# Shaping a minibinder for a bacterial nucleotidyl transferase domain

The target is a bacterial polymerase nucleotidyl transferase domain-containing protein. Its site combines a hydrophobic helical patch with strands and loops bearing acidic side chains.

Target sequence: MHPAIAQHRAGITAICQRYRIQRLEVFGSAARADDFDPASSDADFLVEFAPGVQPGLDSLFGAKAALETLLGRGVDLVEPGAVRNPYVLASINRNREAVYAA

Starting binder, 92 residues: SRRRAREARALKRAFARLRPRLPSPRIRRAMGFFARVFDHLMRPYRDDGRKQDRLLRAVRRVIALVERDGRRLTARELEARMKAIMKAELAR

This is the structural model for those sequences.
């Protein structure tokens, strides 16, 4: 995990608790760290909400916006069940790392 | 309903055809995020045809917005407008 993400663990924890996220994982370049550009790269996350939570419009857009403010970069949130392409899923699974787990 | 299912598929195809025509990778990612939010919201409303019609109307309005303004907006502006459209339709 790139230090530009890892240095914000406390803020990420607070956001995850606020939005009732049970697991947040970086994937792609932020997980690999070797091809992540700290000046310009977006940060990609797999998000799992706590059991019984049905995230709505405000929580999905709100969690994304809060992470963007904290990290100073673009953020994408992807629920694991939303990834249907098996080649994309395999690529994600090769380079994913938890930043928060409840 | 079969009508809503046909409309949803047609709108998803139109949205998918529009997305790669936008020049900005960040705009294309914002559109992808919106599509996932739409799919997520449709699940709790699977038995509520009125809410489904509102969500489908929101997608039609977002497609129109992107066709009209997608080359001129930042990703942040587009996301704010997509959220506002969805929120307004759900409040009706």
């Amino acid at each position: 995990m790139h230090p530009a993400i890892a240095q914000h663990r406390a803020g990420i924890t607070a956001i995850c608790q606020r939005y009732r996220i049970q697991r947040l994982e970086v994937f792609g370049s932020a997980a690999r760290a070797d091809d992540f550009d700290p000046a310009s790269s977006d940060a990609d996350f797999l998000v799992e909400f706590a059991p019984g939570v049905q995230p709505g419009l405000d929580s999905l857009f709100g969690a994304k916006a809060a992470l963007e403010t904290l990290l100073g970069r673009g953020v994408d949130l992807v629920e694991p069940g939303a990834v249907r392409n098996p080649y994309v899923l395999a690529s994600i699974n090769r380079n994913r790392e938890a930043v928060y787990a409840a | 309903s079969r009508r809503r299912a046909r409309e949803a598929r047609a709108l998803k195809r139109a949205f998918a055809r529009l997305r790669p025509r936008l020049p900005s990778p960040r705009i294309r990612r914002a559109m992808g995020f919106f599509a996932r939010v739409f799919d997520h919201l449709m699940r709790p409303y699977r038995d509520d045809g009125r809410k489904q019609d509102r969500l489908l109307r929101a997608v039609r309005r977002v497609i129109a917005l992107v066709e009209r303004d997608g080359r001129r907006l930042t990703a942040r502006e587009l996301e704010a407008r997509m959220k506002a459209i969805m929120k307004a339709e759900l409040a009706r």

The binder's second helix lies across target Leu60 and Phe61, with arginines reaching target Asp42, Asp44 and Asp76. Its fourth helix covers target Leu57. Every structure and outcome here is computed, with no affinity measurement behind it. Each round is compared with the reference, the best design up to that point.

## Round 1: Arg26→Leu, Glu79→Arg, Lys83→Leu

What would you expect if the binder took on Arg26→Leu, Glu79→Arg and Lys83→Leu?

Result: Expect much weaker binding. In the reference, these residues form salt bridges with target Asp42, Lys64 and Asp58, respectively. Leucine cannot do so, and arginine would face a like charge. Lost charge pairing is a plausible cause, though the variant cannot be placed reliably on the target.

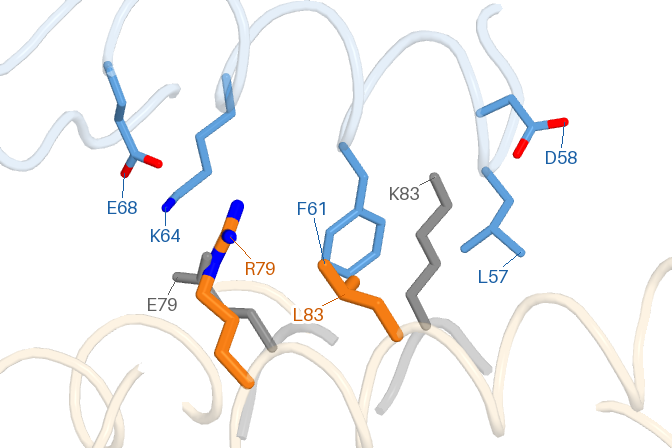
Glu79→Arg and Lys83→Leu overlaid on the reference pose, with old side chains gray, new ones orange, and target Leu57, Asp58, Phe61, Lys64 and Glu68 blue. Dashes in these pictures mark polar contacts in a single prediction; some don't hold up in repeat predictions, and the text doesn't count them.

## Round 2: Leu41→Phe, Lys83→Trp, Met86→Ile

Do Leu41→Phe, Lys83→Trp and Met86→Ile improve binding, or are they a liability?

Result: They are a large predicted liability. Binder Leu41 rests against target Gly56, while Lys83 and Met86 meet target Leu57. Bulky rings and a branched side chain may crowd this area, but no dependable complex emerges to show it.

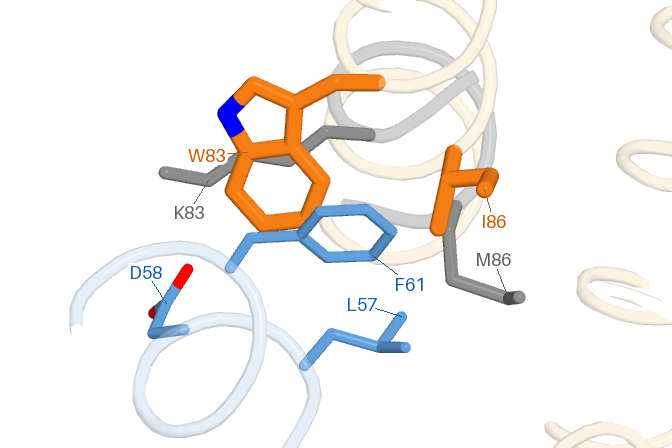
Lys83→Trp and Met86→Ile beside target Leu57, Asp58 and Phe61.

## Round 3: Pro25→Arg

Does Pro25→Arg reduce the binder's affinity for the target?

Result: No, it raises predicted affinity. Proline, early in the second helix, has no lasting target contact, whereas arginine forms a salt bridge with target Asp42. That appears to outweigh losses elsewhere, including binder Lys83's bridge to target Asp58. The change carries forward.

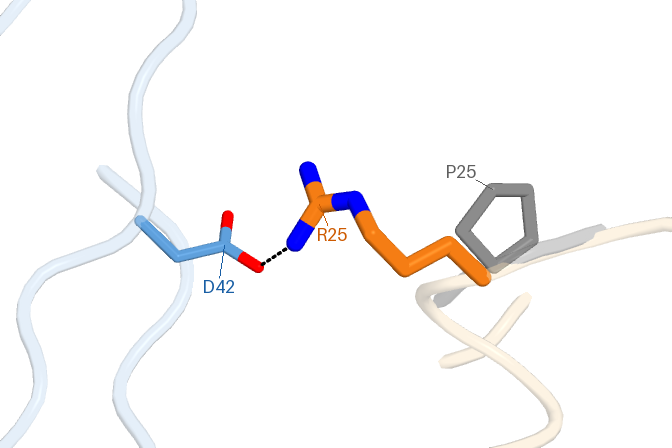
Pro25→Arg beside target Asp42.

## Round 4: Arg29→Glu, Val37→Ala, Lys83→Glu

What would you expect from Arg29→Glu, Val37→Ala and Lys83→Glu together?

Result: Expect far weaker binding. Binder Arg29 pairs with target Asp42 and Asp44, which would probably repel glutamate. Alanine offers target Leu60 and Phe61 less surface than valine does, and binder Glu83 would sit near target Asp58. With no reliable pose, all three remain suspects.

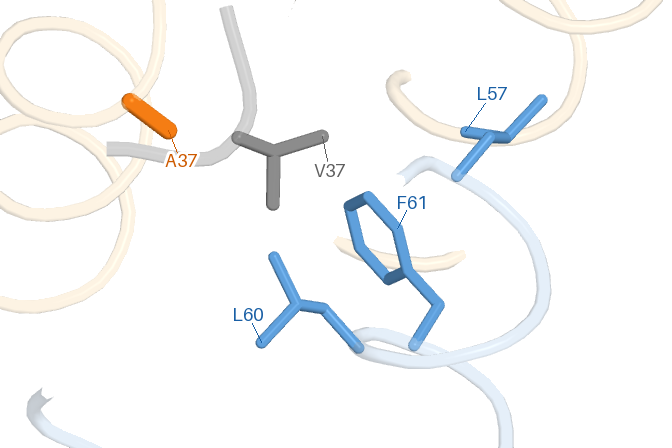
Val37→Ala overlaid on the reference pose, near target Leu57, Leu60 and Phe61.

## Round 5: Phe33→Gln, His40→Tyr, Glu79→Asn

Are Phe33→Gln, His40→Tyr and Glu79→Asn an improvement to the binder, or a liability?

Result: They are predicted to be a severe liability. Binder Phe33 nestles against target Leu60, Phe61 and Lys64, a surface that polar glutamine should suit poorly. Binder His40's hydrogen bond to target Glu79 is also at risk, and the binder's own Glu79 loses its charge. The variant's placement is too uncertain to separate these effects.

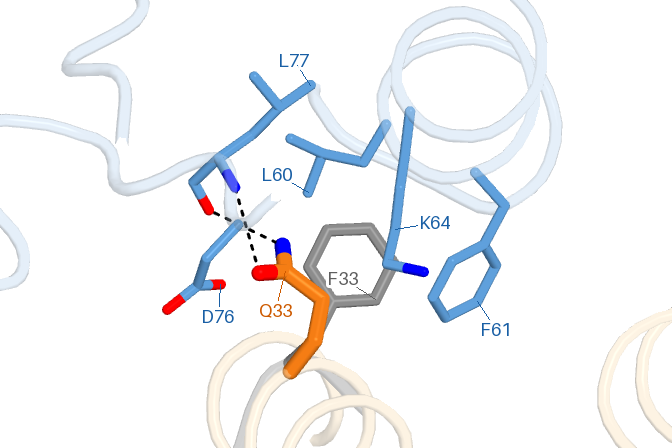
Phe33→Gln among target Leu60, Phe61, Lys64, Asp76 and Leu77.

## Round 6: Glu79→Ala

Does Glu79→Ala in the binder reduce its affinity?

Result: Yes, it reduces modelled affinity. This fourth-helix glutamate pairs with target Lys64, despite lying near target Glu68. Alanine merely grazes target Phe61. The salt bridge seems worth more than relief from the neighbouring negative charge.

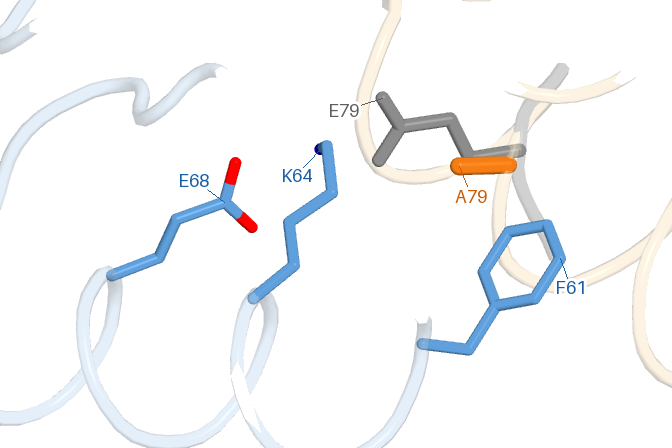
Binder Glu79→Ala near target Phe61, Lys64 and Glu68.

## Round 7: Arg29→Lys, His40→Arg, Lys83→Asn

What would you expect if Arg29→Lys, His40→Arg and Lys83→Asn were applied?

Result: Expect a large drop in binding. Binder Lys29 keeps the bridges to target Asp42 and Asp44, and binder Arg40 forms one with target Glu79. However, Asn83 gives up lysine's packing against target Leu57 and Phe61, and binder Arg26 lets go of target Ser40 and Asp42. These losses may explain the drop, although no change is isolated.

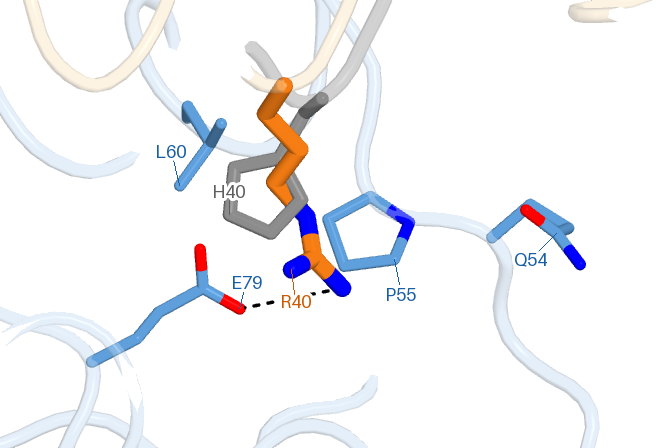
His40→Arg beside target Gln54, Pro55, Leu60 and Glu79.

## Round 8: Pro44→Gln

Does Pro44→Gln improve binding, or is it a liability?

Result: It greatly improves predicted binding and joins the reference. Proline brushes target Gln54, and glutamine adds only light contact with target Pro55 and Gly56. Nearby, binder His40 regains a hydrogen bond to the backbone of target Pro55, and binder Leu41 reaches target Leu57. Proline lacks the backbone hydrogen a helix needs, so removing it may let the second helix settle better.

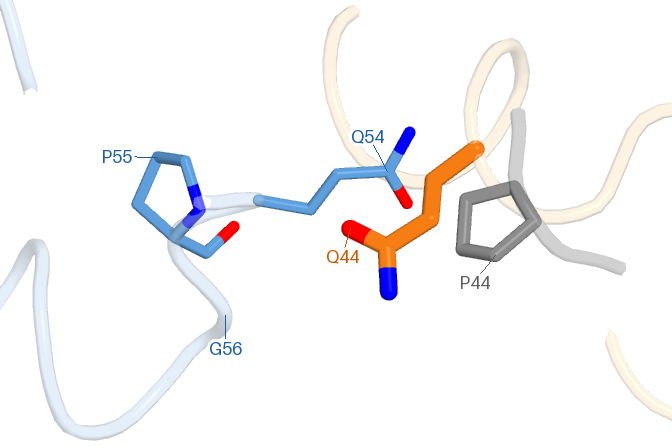
Pro44→Gln alongside target Gln54, Pro55 and Gly56.

## Round 9: Arg76→Asn

Does Arg76→Asn lower the binder's affinity?

Result: No, predicted affinity stays about the same, and the reference stands. This fourth-helix arginine only skims target Thr69, and asparagine makes no persistent contact, so there seems little to lose.

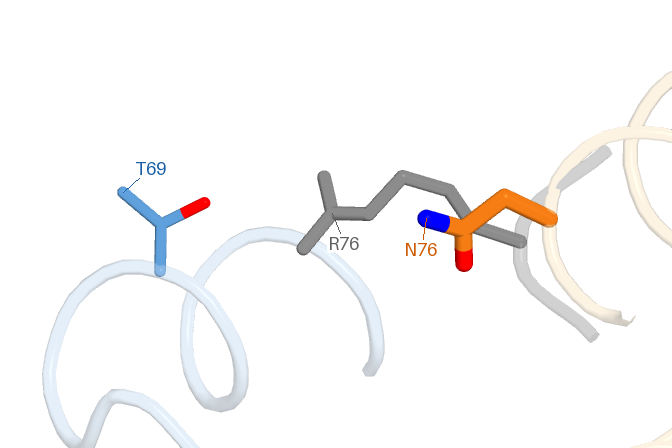
Arg76→Asn near target Thr69.

## Round 10: Phe33→Val, Arg43→Tyr, Gln44→His

What would you expect of a binder carrying Phe33→Val, Arg43→Tyr and Gln44→His?

Result: Expect much weaker binding, with no trustworthy pose. Tyrosine removes a positive charge near target Arg84, and histidine replaces a lightly engaged glutamine. Valine probably cannot span target Leu60, Phe61 and Lys64 as phenylalanine does, but its share of the loss is unknown.

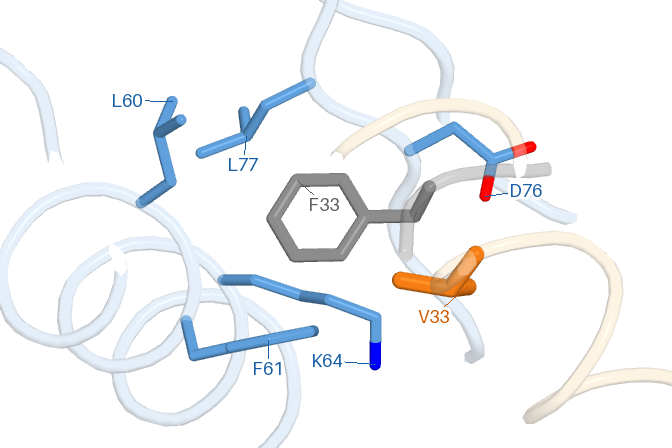
Phe33→Val facing target Leu60, Phe61, Lys64, Asp76 and Leu77.

## Round 11: Val59→Leu, Ala64→Pro, Arg76→Lys

Do Val59→Leu, Ala64→Pro and Arg76→Lys help binding, or hinder it?

Result: They improve computed binding, and all three carry forward. Binder positions 59 and 64, in the third helix, have no stable target contact before or after, and Lys76 loses arginine's faint touch on target Thr69. These contacts do not explain the gain.

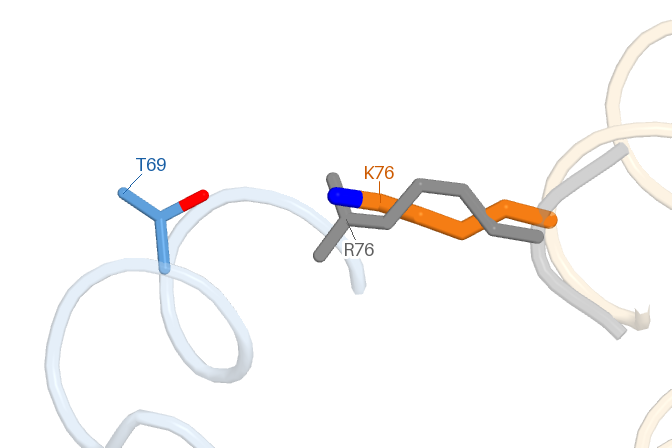
Arg76→Lys near target Thr69.

## Round 12: Arg25→Leu, Val37→Ile, Lys83→Ile

Do Arg25→Leu, Val37→Ile and Lys83→Ile reduce affinity?

Result: Yes, predicted affinity falls sharply. Binder Leu25 loses the bridge to target Asp42. Ile83 still meets target Leu57 and Phe61 but cannot pair with target Asp58, as lysine again does in the current reference. Binder Ile37 shifts from target Phe61 toward Gly56 and Leu57, and binder His40 loses its hydrogen bond to target Pro55. Extra hydrophobicity apparently fails to compensate.

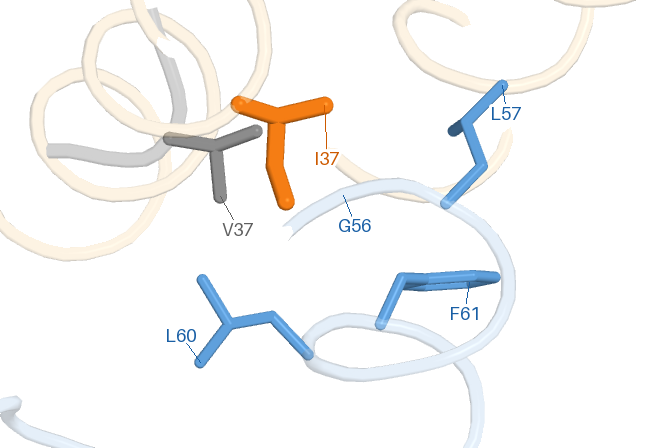
Val37→Ile among target Gly56, Leu57, Leu60 and Phe61.

## Round 13: Phe33→Met, Lys83→Tyr, Lys87→Val

What would you expect after Phe33→Met, Lys83→Tyr and Lys87→Val?

Result: Expect far weaker binding. Both lysines' bridges to target Asp58 disappear, and Val87 scarcely reaches target Leu57. Methionine misses target Phe61, while binder Val37 slides off target Leu60 and Phe61. Lost charge pairing and rearranged packing could both contribute.

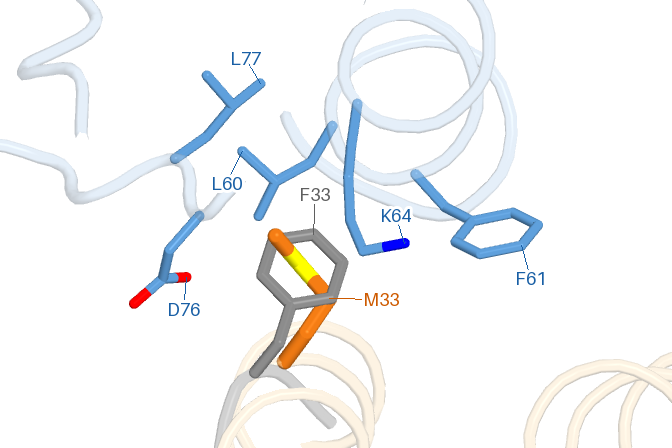
Phe33→Met beside target Leu60, Phe61, Lys64, Asp76 and Leu77.

## Round 14: Phe34→Asp

Is Phe34→Asp an improvement, or a liability?

Result: It is a major predicted liability. Either residue makes only glancing contact with target Phe61, so the contacts explain little. Phenylalanine may support the binder's own helical packing, where a charged aspartate would be costly.

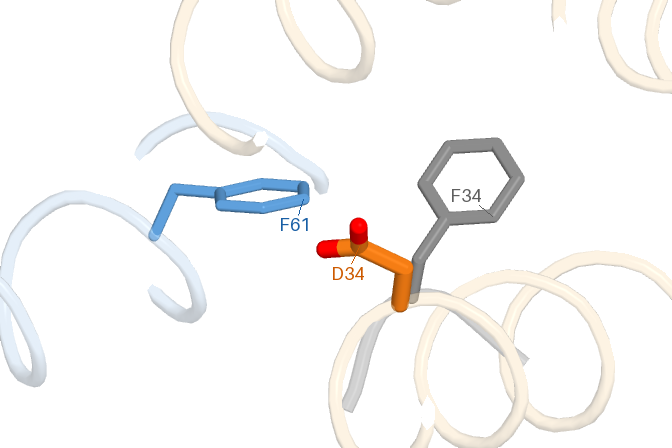
Phe34→Asp near target Phe61.

## Round 15: Gln44→Ala

Does Gln44→Ala reduce affinity for the target?

Result: No, modelled affinity is roughly unchanged, and the reference keeps glutamine. Alanine still brushes target Gln54 but no longer Pro55. This suggests that the earlier gain here comes mainly from removing proline, with little owed to glutamine's amide.

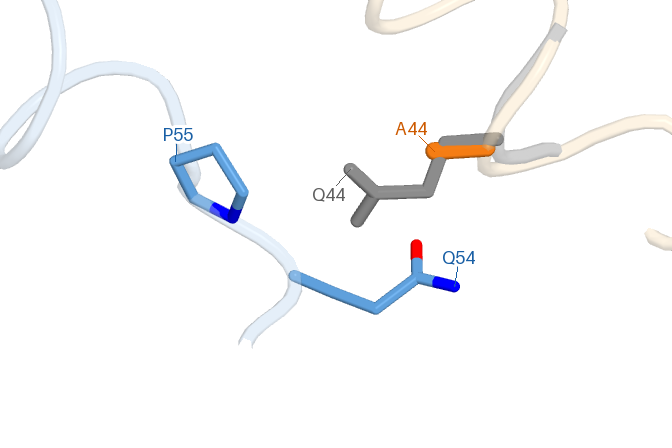
Gln44→Ala alongside target Gln54 and Pro55.

## Round 16: His40→Arg

What would you expect from His40→Arg alone?

Result: Expect roughly unchanged binding, so histidine stays. Both residues lie against target Pro55 and Leu60. Arginine trades histidine's hydrogen bonds to target Pro55 and Glu79 for a salt bridge to the latter, apparently an even exchange. This change alone is therefore unlikely to explain round 7.

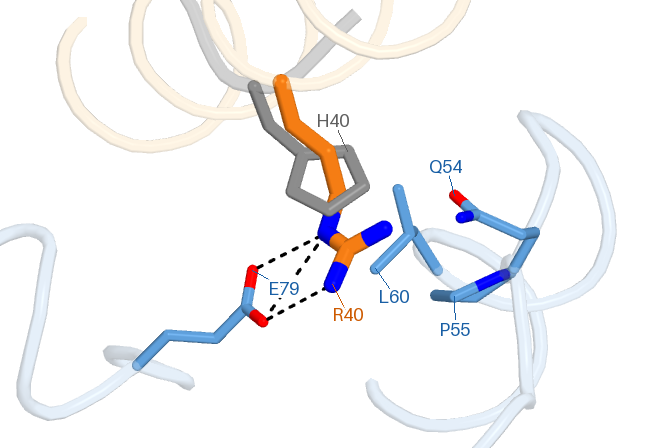
His40→Arg with target Gln54, Pro55, Leu60 and Glu79.

## Round 17: Phe33→Leu

Does Phe33→Leu improve binding, or is it a liability?

Result: It is a predicted liability and is not kept. Leucine retains contact with target Leu60, Phe61 and Lys64 but falls short of Leu77, and binder His40 loses its hydrogen bond to target Pro55. The aromatic ring's reach seems to matter beyond simple hydrophobicity.

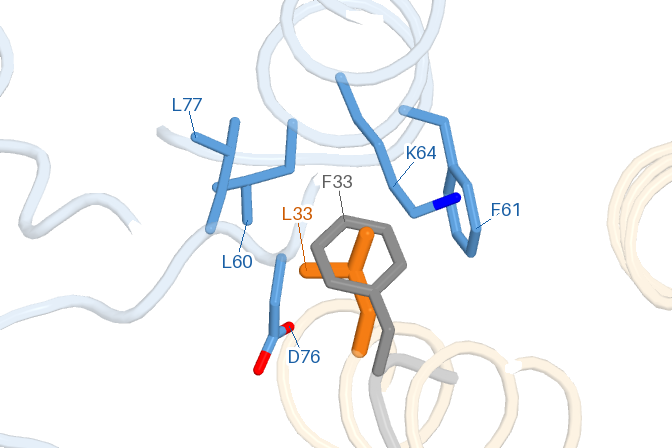
Phe33→Leu among target Leu60, Phe61, Lys64, Asp76 and Leu77.

## The resulting design

The best design overall comes from round 11 and combines Pro25→Arg, Pro44→Gln, Val59→Leu, Ala64→Pro and Arg76→Lys. Its predicted binding is far better than the starting binder's, and its interface is modelled with confidence.

Final sequence: SRRRAREARALKRAFARLRPRLPSRRIRRAMGFFARVFDHLMRQYRDDGRKQDRLLRALRRVIPLVERDGRRLTAKELEARMKAIMKAELAR

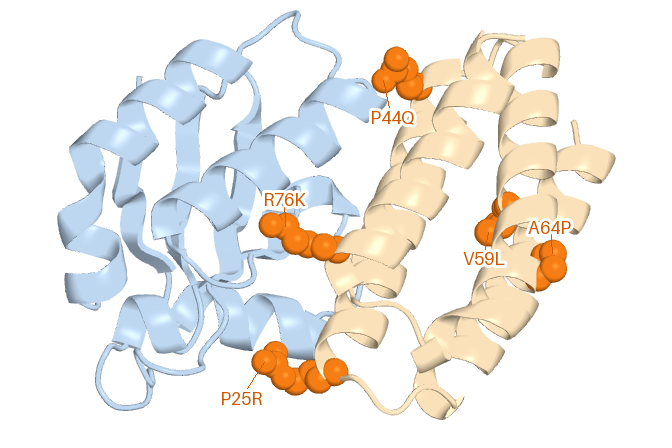
The whole final complex, with the target pale blue, the binder pale orange, and side chains that differ from the start as orange spheres.

## What this target wants from a binder

The predictions favor a closely fitted hydrophobic centre. Binder Phe33 spans target Leu60, Phe61, Lys64 and Leu77, and even leucine is a poorer substitute. Compact Val37 sits beside it, though its replacements are tested only in combination. Binder position 40 accepts histidine or arginine, each combining packing with a polar link to target Glu79.

Around that centre, they favor complementary charges: binder Arg25 and Arg29 at target Asp42, Arg29 also at target Asp44, Arg36 at target Asp76, and binder Glu79 at target Lys64. Binder Lys83 and Lys87 both cover target Leu57 and pair with target Asp58. Every variant replacing Lys83 fares far worse, although always with other changes present.

The predictions argue against proline at binder position 44, where glutamine and alanine serve about equally, against aspartate at 34, and against trading the interface's salt bridges for hydrophobic bulk.